Q: The target is a GRAM domain-containing protein from an unclassified Algoriphagus: MTKQEKIRFSKKLTKASYVMGFFYSIIFFTSRFFSNDYSLIASLFGSIAGGFVGSYVYYLITKKITFSLLEEIERGFQATIIPESRFESFVEIGEHFSKKSGKIFVTDDYLIFKPNRFNSSENQPFDKIPLKDISLVSVEKPLFLGNEKIKISVNENQFVITPFEECSEVMKYLKSA

The starting design is a 67-residue minibinder: ERKYKLKKSFSFEVPDDPEIFALVFILTLLLNIKLTKDGKKGAFPFFFYDPRNGHYVLFIFIFEEEE

Here is the predicted structure of the unmutated complex.
């Protein structure tokens, strides 16, 4: 992974840790208040402290495990060499349960997707797409949580790409076709 | 002195959808309230993003107060 991809992913983990901390605060509050062992004020203080501690612990655990898994995925791509590639990024392609994780590579003429070895090969969304065949490129923003996605149209097919890189950077290479 | 012991854990994959996350958080909160009232137990969610397949794994840890 590039330094920019790592920084951007760490920001996603930080955002997730804030959301989890907020939910842990609510959970700690309901546990204390509905146990009838604590006053309203004691429940509130406990919930705030629990939320901050929970958020920090969540961040540390998730960062350690997720970056370890990302390193293993990156090692799986060491033998994947596309010499004419102008740009590469870790991505997710698809939505919901059909989602595949891997890397995209953009050459002068093609958008290439290589799934990581942990994905099934039977349901690969595409192998490569001529850049000239991409007719519509747009960025889909999330409502509240989640990541920006790139929608591309290729003839009658649509693909949804969620890059680890900023969508604006990826769009530069897709639109230049 | 109060002690909390991990009694059970559940795990399953969830898609990366905001509606599903909201539903999961609501159900976990309701479960936690019920467990707190019924037996001095608690339920805590833990969403782990698995970059290998791009899915989240939800862990639900259930704790019980001893003694």
């Amino acid at each position: 992974m590039t330094k920019q991809e790592k920084i951007r992913f760490s920001k996603k983990l930080t955002k997730a840790s804030y959301v989890m901390g907020f939910f842990y605060s609510i959970i700690f509050f309901t546990s204390r208040f509905f146990s009838n062992d604590y006053s309203l004020i004691a429940s509130l203080f406990g919930s705030i402290a629990g939320g901050f501690v929970g958020s920090y612990v969540y961040y540390l655990i998730t960062k350690k495990i997720t970056f370890s898994l990302l390193e293993e995925i990156e090692r799986g791509f060491q033998a994947t060499i596309i010499p004419e590639s102008r740009f590469e990024s870790f991505v997710e392609i698809g939505e919901h349960f059909s989602k595949k994780s891997g890397k995209i590579f953009v050459t002068d003429d093609y958008l290439i997707f290589k799934p990581n070895r942990f994905n099934s090969s039977e349901n690969q969304p595409f192998d490569k797409i001529p850049l000239k065949d991409i007719s519509l490129v747009s960025v889909e923003k999330p409502l509240f949580l989640g990541n920006e996605k790139i929608k591309i149209s290729v003839n009658e097919n649509q693909f949804v790409i969620t890059p680890f890189e900023e969508c604006s950077e990826v769009m530069k290479y897709l639109k230049s076709a | 002195e109060r002690k909390y012991k991990l009694k059970k854990s559940f795990s399953f994959e969830v898609p990366d959808d905001p509606e599903i996350f909201a539903l999961v958080f609501i159900l976990t909160l309701l479960l936690n309230i019920k467990l707190t009232k019924d037996g001095k137990k608690g339920a805590f969610p833990f969403f782990f993003y698995d970059p290998r397949n791009g899915h989240y794994v939800l862990f639900i840890f259930i704790f019980e107060e001893e003694e």

Where do they meet?

A: The binder's first helix lies along a largely hydrophobic target helix, from Met20 to Phe34. Its second strand runs past the target's Tyr24 and Tyr58 toward Leu69 and Glu92, and its loops reach the target's His96, Phe97, Lys99 and Phe118. The structures, and every verdict on whether binding rises, falls or holds, are computed rather than measured.

Q: Does R52L give the target a stronger partner than the starting design?

A: No, a weaker one is predicted. The binder's loop residue Arg52 rests against the target's Leu69, Ile73 and Phe118, with backbone hydrogen bonds to Asn116 and Asn119. Leucine keeps the nonpolar contacts, but the Asn119 bond gives way to one with Ser101. Arginine's reach or charge may matter here. The starting design remains the running best.

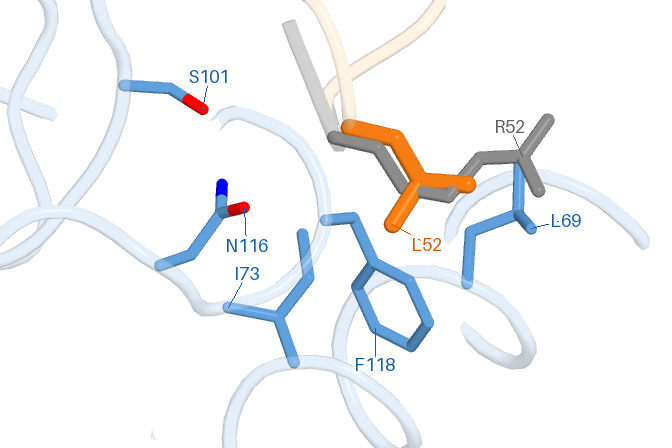
R52L near the target's Leu69, Ile73 and Phe118, with the old side chain gray, the new one orange and target residues blue. Here and below, any dashes link polar atoms that lie close in one sampled model; the discussion ignores those that don't recur across predictions.

Q: Rank E13P/H55G against the running best.

A: They look equivalent in the predictions. On the binder's first strand, proline leans on the target's Phe97, which Glu13 only grazed. On the third strand, glycine gives up His55's contacts with the target's Phe97 and Lys99 and its hydrogen bond to the His96 backbone. Either both effects are small or they cancel. Neither change is kept.

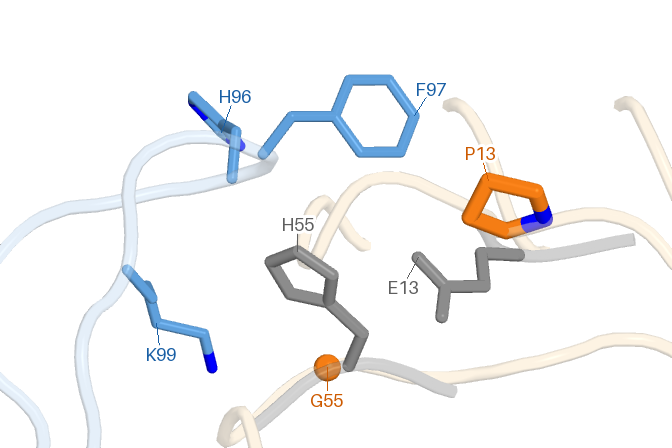
E13P/H55G with the target's His96, Phe97 and Lys99.

Q: What does Y49R/R52E do to recognition of the target?

A: Recognition is predicted to suffer. The variant cannot be placed with confidence, so its contacts are unknown. It replaces Arg52 and the second strand's Tyr49, which touches the target's Phe9 and hydrogen-bonds to Glu92. Losing that ring or reversing the charge at 52 could be responsible. Both changes are dropped.

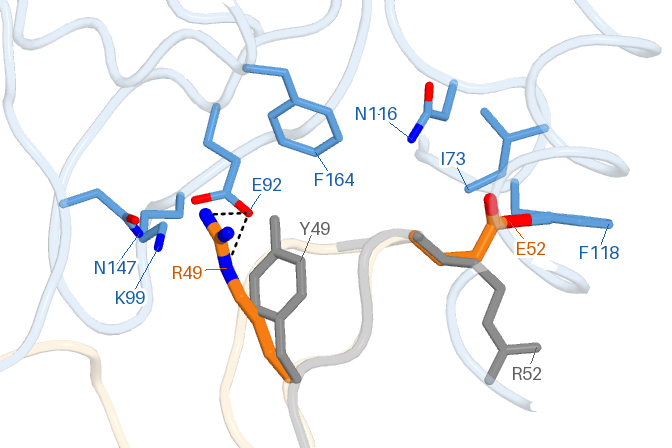
Y49R/R52E with the target's Glu92, Lys99, Phe118 and Phe164.

Q: Is E13R affinity-enhancing, affinity-reducing or neutral?

A: Neutral, as modelled. Arginine skims the target's Phe97 just as glutamate does. With the charge reversed to so little effect, the binder's position 13 probably has no important charged partner. Glu13 stays.

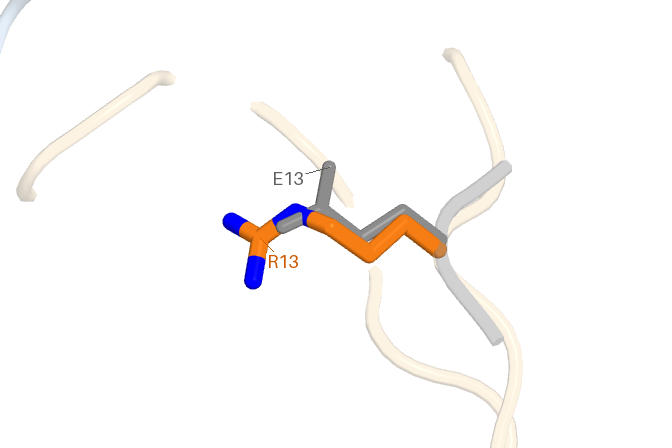
E13R, with no target residue close enough to be drawn.

Q: Say we put A22I/F48I into the binder. Gain, loss or no real change?

A: A predicted gain. On the second strand, Phe48 lay against the target's Ile65, Thr66 and Leu69, whereas isoleucine settles against Thr62 and Ile65. In the first helix, Ile22 just reaches the target's Leu145, where alanine had no lasting contact. The binder's Pro18 also meets Leu145, and its Tyr49 gains a backbone hydrogen bond to Thr66, though some contact with the target's Tyr24 and Phe28 goes.

A compact, branched side chain may seat the strand better, but this step cannot separate the two changes. Both enter the running best.

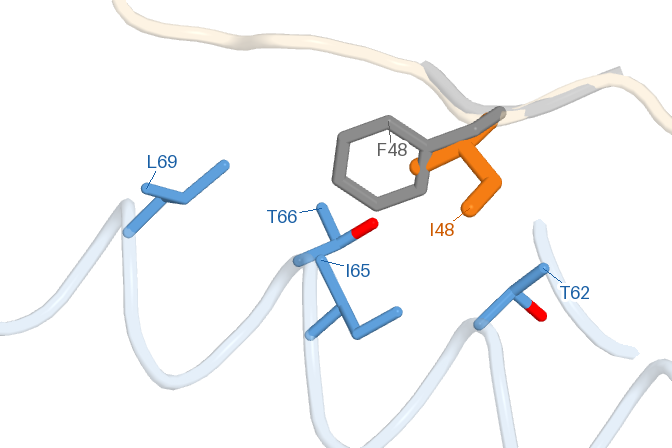
F48I beside the target's Thr62, Ile65, Thr66 and Leu69.

Q: How would F25L/A43T/D50E alter engagement with the target?

A: It is expected to weaken engagement. Each changed residue keeps its partner: helix position 25 lies against the target's Phe23, while strand positions 43 and 50 brush Ile27 and Leu69. Around them, the binder's Leu29, Phe44 and Pro45 all lose the target's Ile27, as contact grows at Phe23 and Tyr24. That shift may be the cost. None of the changes is kept.

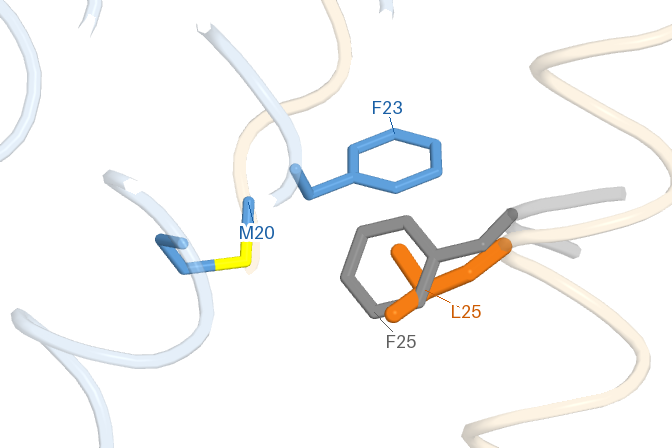
F25L, from F25L/A43T/D50E, beside the target's Met20 and Phe23.

Q: Does F25L alone make a stronger partner than the running best?

A: No, an equivalent one is predicted. Leucine holds the target's Phe23 and adds Met20, so an aromatic ring seems unnecessary. Elsewhere the binder regains some contact with the target's Tyr24 but loses some with Ile27 and Phe164. The previous step's loss therefore probably involves A43T, D50E or the combination. Phe25 stays.

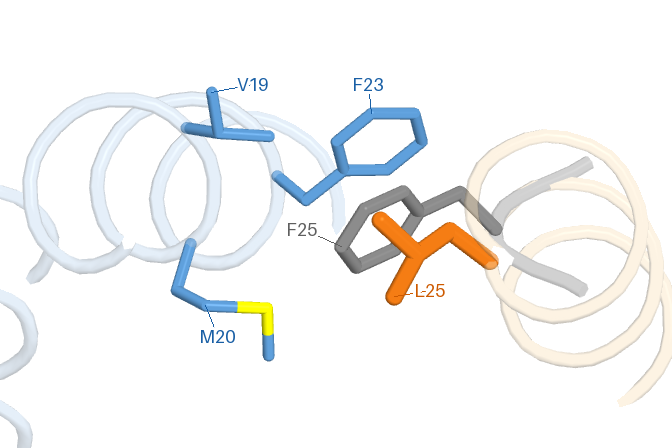
F25L with the target's Val19, Met20 and Phe23.

Q: Which binds more strongly, N32H/F46Y/F47L or the running best?

A: The variant appears stronger in the predictions. On the second strand, Tyr46 keeps phenylalanine's contact with the target's Tyr58 and trades nonpolar contact with Ile61 and Thr62 for a hydrogen bond to Thr62. Leu47 lets go of the target's Met20 but retains the backbone bond to Tyr58. In the helix, His32 preserves asparagine's hydrogen bonds to the target's Ser31 and Ile27 backbone, though not to Thr30.

Pairing tyrosine's hydroxyl with a threonine is a plausible benefit, but no change is isolated. All three join the running best.

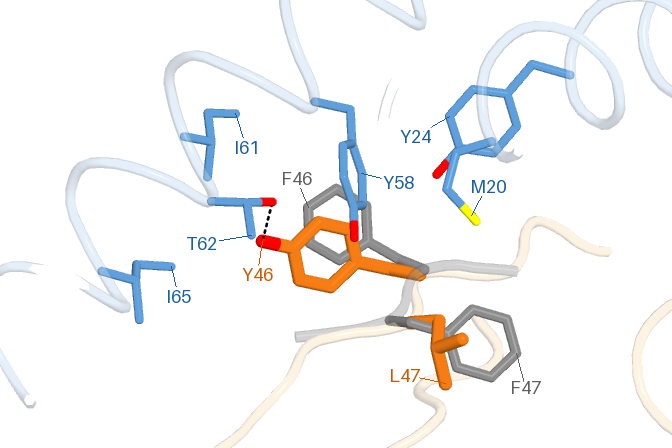
F46Y and F47L with the target's Met20, Tyr58, Ile61 and Thr62.

Q: How does P45I/R52S affect recognition?

A: Predicted recognition suffers badly. The binder's Pro45 fits against the target's Phe23, Tyr24 and Ile27. Isoleucine keeps only Phe23 and the backbone bond to Tyr24. Ser52 retains backbone bonds and the target's Phe118, but falls short of Leu69 and Ile73. Both changes strip away nonpolar contact, and losing proline may also loosen the strand's shape. Both are discarded.

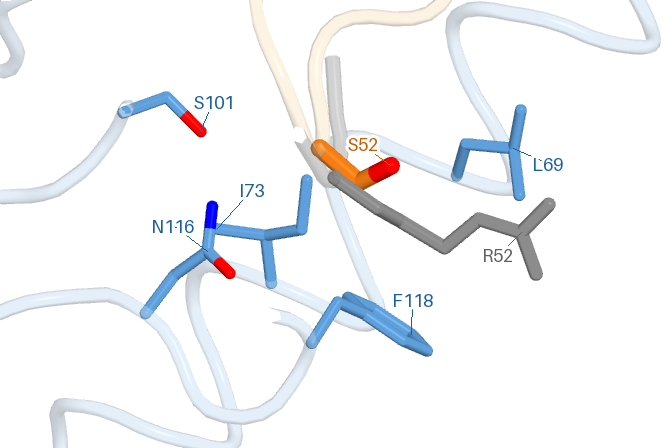
R52S with the target's Leu69, Ile73, Ser101, Asn116 and Phe118.

Q: Classify E13Q as affinity-enhancing, affinity-reducing or neutral.

A: Computationally, it is neutral. Glu13 now lies against the target's Phe97, and glutamine makes only glancing contact. The binder's His55 also loses a hydrogen bond to the Phe97 backbone. As in earlier steps, this edge of the interface seems tolerant. The running best is unchanged.

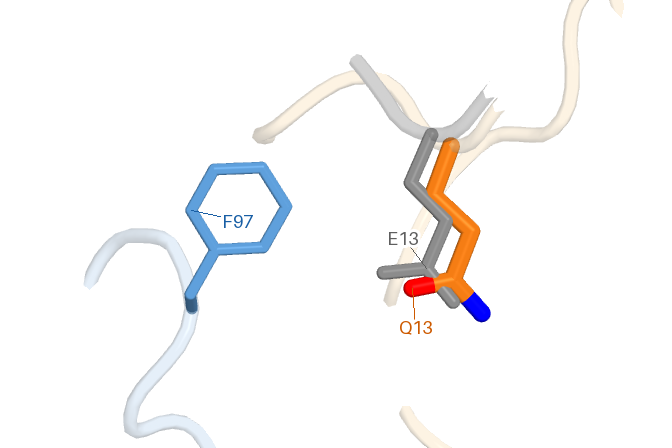
E13Q next to the target's Phe97.

Q: Suppose the binder carries D16E/L29G. Gain, loss or no real change?

A: A predicted loss. In the binder's loop, Glu16 keeps aspartate's salt bridge to the target's Lys99 and its like-charge approach to Glu92. In the helix, Leu29 covered the target's Phe23 and Ile26, while glycine scarcely reaches Phe23. Glycine removes hydrophobic surface and tends to destabilize helices, making it the likelier cause, though it is not tried alone. Neither change is kept.

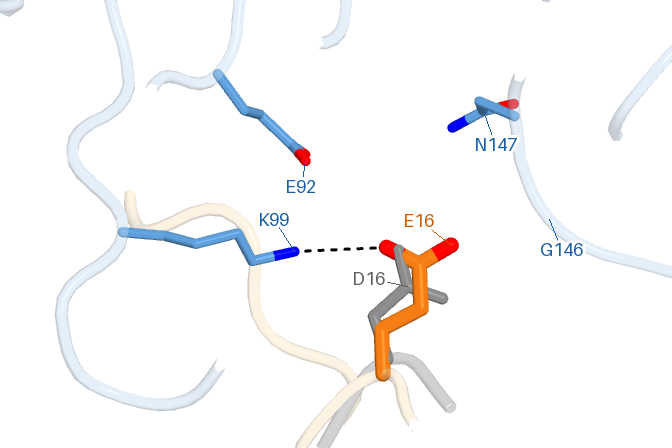
D16E near the target's Glu92 and Lys99.

Q: What would P15Q/F25W do to engagement?

A: Weaken it, according to the model. Loop residue Gln15 keeps proline's contact with the target's Phe97 and adds a hydrogen bond to His96. Trp25 touches the target's Phe23 but loses Met20, despite its greater size. Tryptophan may fit poorly, or the loop may miss proline's rigidity. The running best stands.

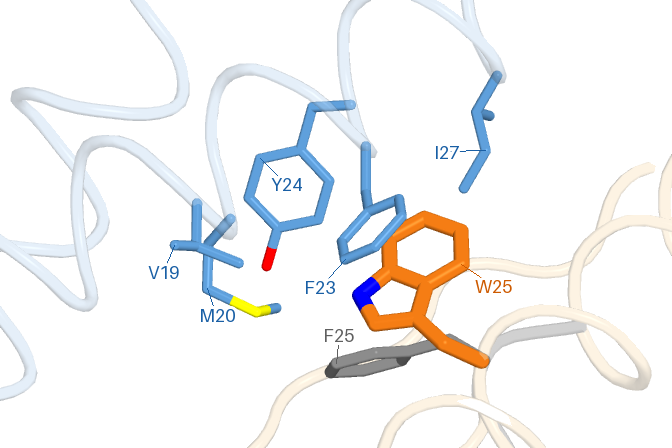
F25W among the target's Met20, Phe23, Tyr24 and Ile27.

Q: Does F25L give the target a stronger partner than the present running best?

A: Yes, a stronger one is predicted. Leucine touches the target's Met20 and Phe23, as phenylalanine does, and the binder's neighbouring Ile26 now reaches Phe23 too. The smaller side chain may let the helices nest more closely. This same change was neutral before N32H/F46Y/F47L, so its value appears to depend on its surroundings. Leu25 is carried forward.

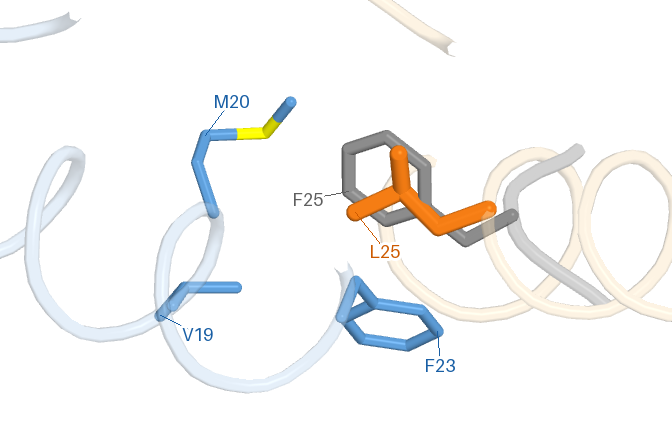
F25L against the target's Val19, Met20 and Phe23.

Q: Rank P15F/H32I against the running best.

A: The running best is predicted to bind far more strongly. Here the binder's His32 hydrogen-bonds to the target's Thr30, Ser31 and Ile27 backbone. Isoleucine still touches Ile27 but can make none of those bonds. Phe15 adds contact with the target's His96, while the binder's Leu25 loses Met20 and its Ile26 loses Phe23. Leaving polar groups unpartnered is a likely cost, although replacing Pro15 may contribute. Both changes are dropped.

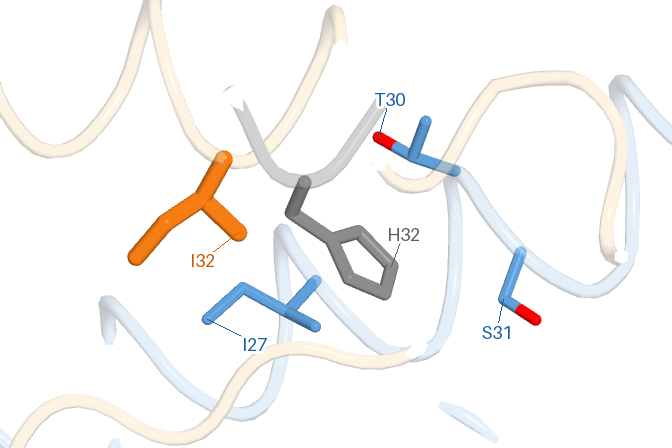
H32I with the target's Ile27, Thr30 and Ser31.

Q: And the effect of F44R on recognition?

A: A large predicted decline. On the second strand, Phe44 nestles among the target's Tyr24, Ile27 and Phe28, whereas arginine only brushes Ile27 and Ser31. Further along, the binder's Pro45 loses contact with Tyr24, and its Ile48 loses Thr62 and Thr66. This single change suggests that the hydrophobic patch suits a ring far better than a charge, and helps anchor the strand. Phe44 stays.

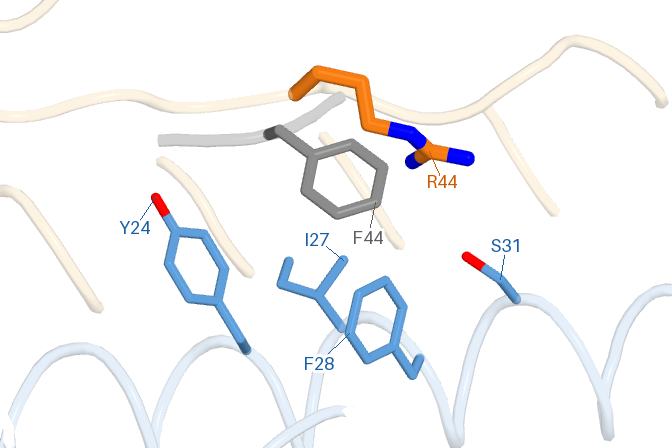
F44R with the target's Tyr24, Ile27, Phe28 and Ser31.

Q: Is L25I/F44Y/Y49E affinity-enhancing, affinity-reducing or neutral?

A: Affinity-reducing, as computed. Ile25 loses the target's Met20, and Tyr44 keeps Ile27 and Phe28 but loses Tyr24. Glu49 gives up tyrosine's contacts with the target's Phe9 and Phe164, and puts a negative charge beside Glu92 where a hydrogen bond was. Repulsion is plausible, but any of the three changes could contribute. None is kept.

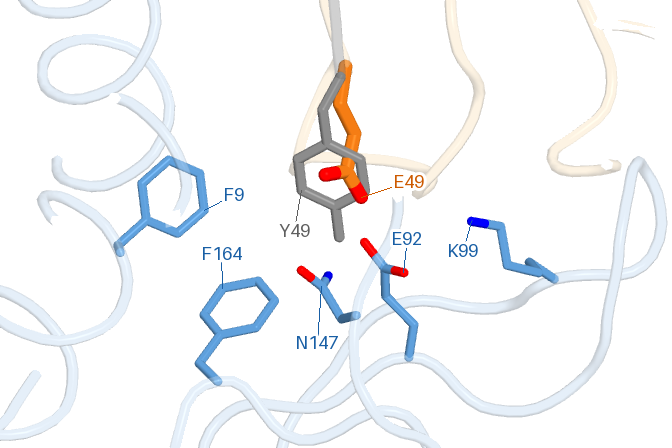
Y49E with the target's Phe9, Glu92, Lys99 and Phe164.

Q: Which design is best overall?

A: The one carrying A22I/F25L/N32H/F46Y/F47L/F48I. It has a confidently modelled interface and is predicted to bind far better than the start.

Its sequence is: ERKYKLKKSFSFEVPDDPEIFILVLILTLLLHIKLTKDGKKGAFPYLIYDPRNGHYVLFIFIFEEEE

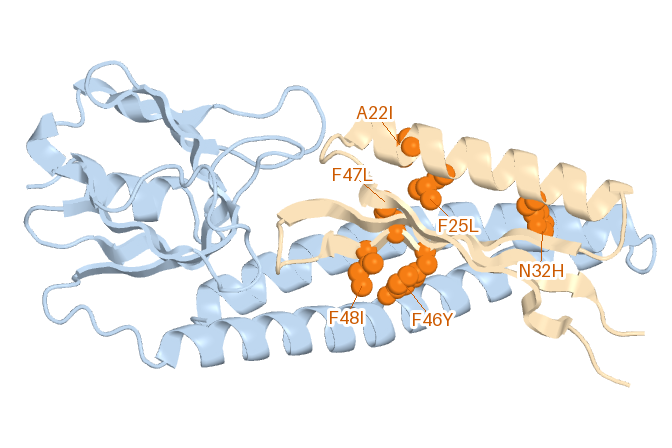
The final complex, with the target pale blue, the binder pale orange and side chains that differ from the start as orange spheres.

Q: What does this target want from a binder?

A: The predictions favor a snug nonpolar fit along the target's Met20 to Phe28, supplied by the binder's Leu25, Leu29, Phe44 and Pro45. They also favor well-placed polar groups: His32 toward the target's Thr30 and Ser31, Tyr46 toward Thr62, and Tyr49 toward Glu92. Compact Ile48 suits the surface around the target's Ile65, and long Arg52 spans Leu69, Ile73 and Phe118. Binder position 13 is permissive.

The clearest things to avoid are arginine at binder position 44 and leucine at 52. Designs also fare worse with glycine at 29, isoleucine at 32 or 45, tryptophan at 25, a charge at 49, or Pro15 replaced. Those changes appear only in combinations, so their individual effects remain uncertain, as do those of the retained changes other than F25L.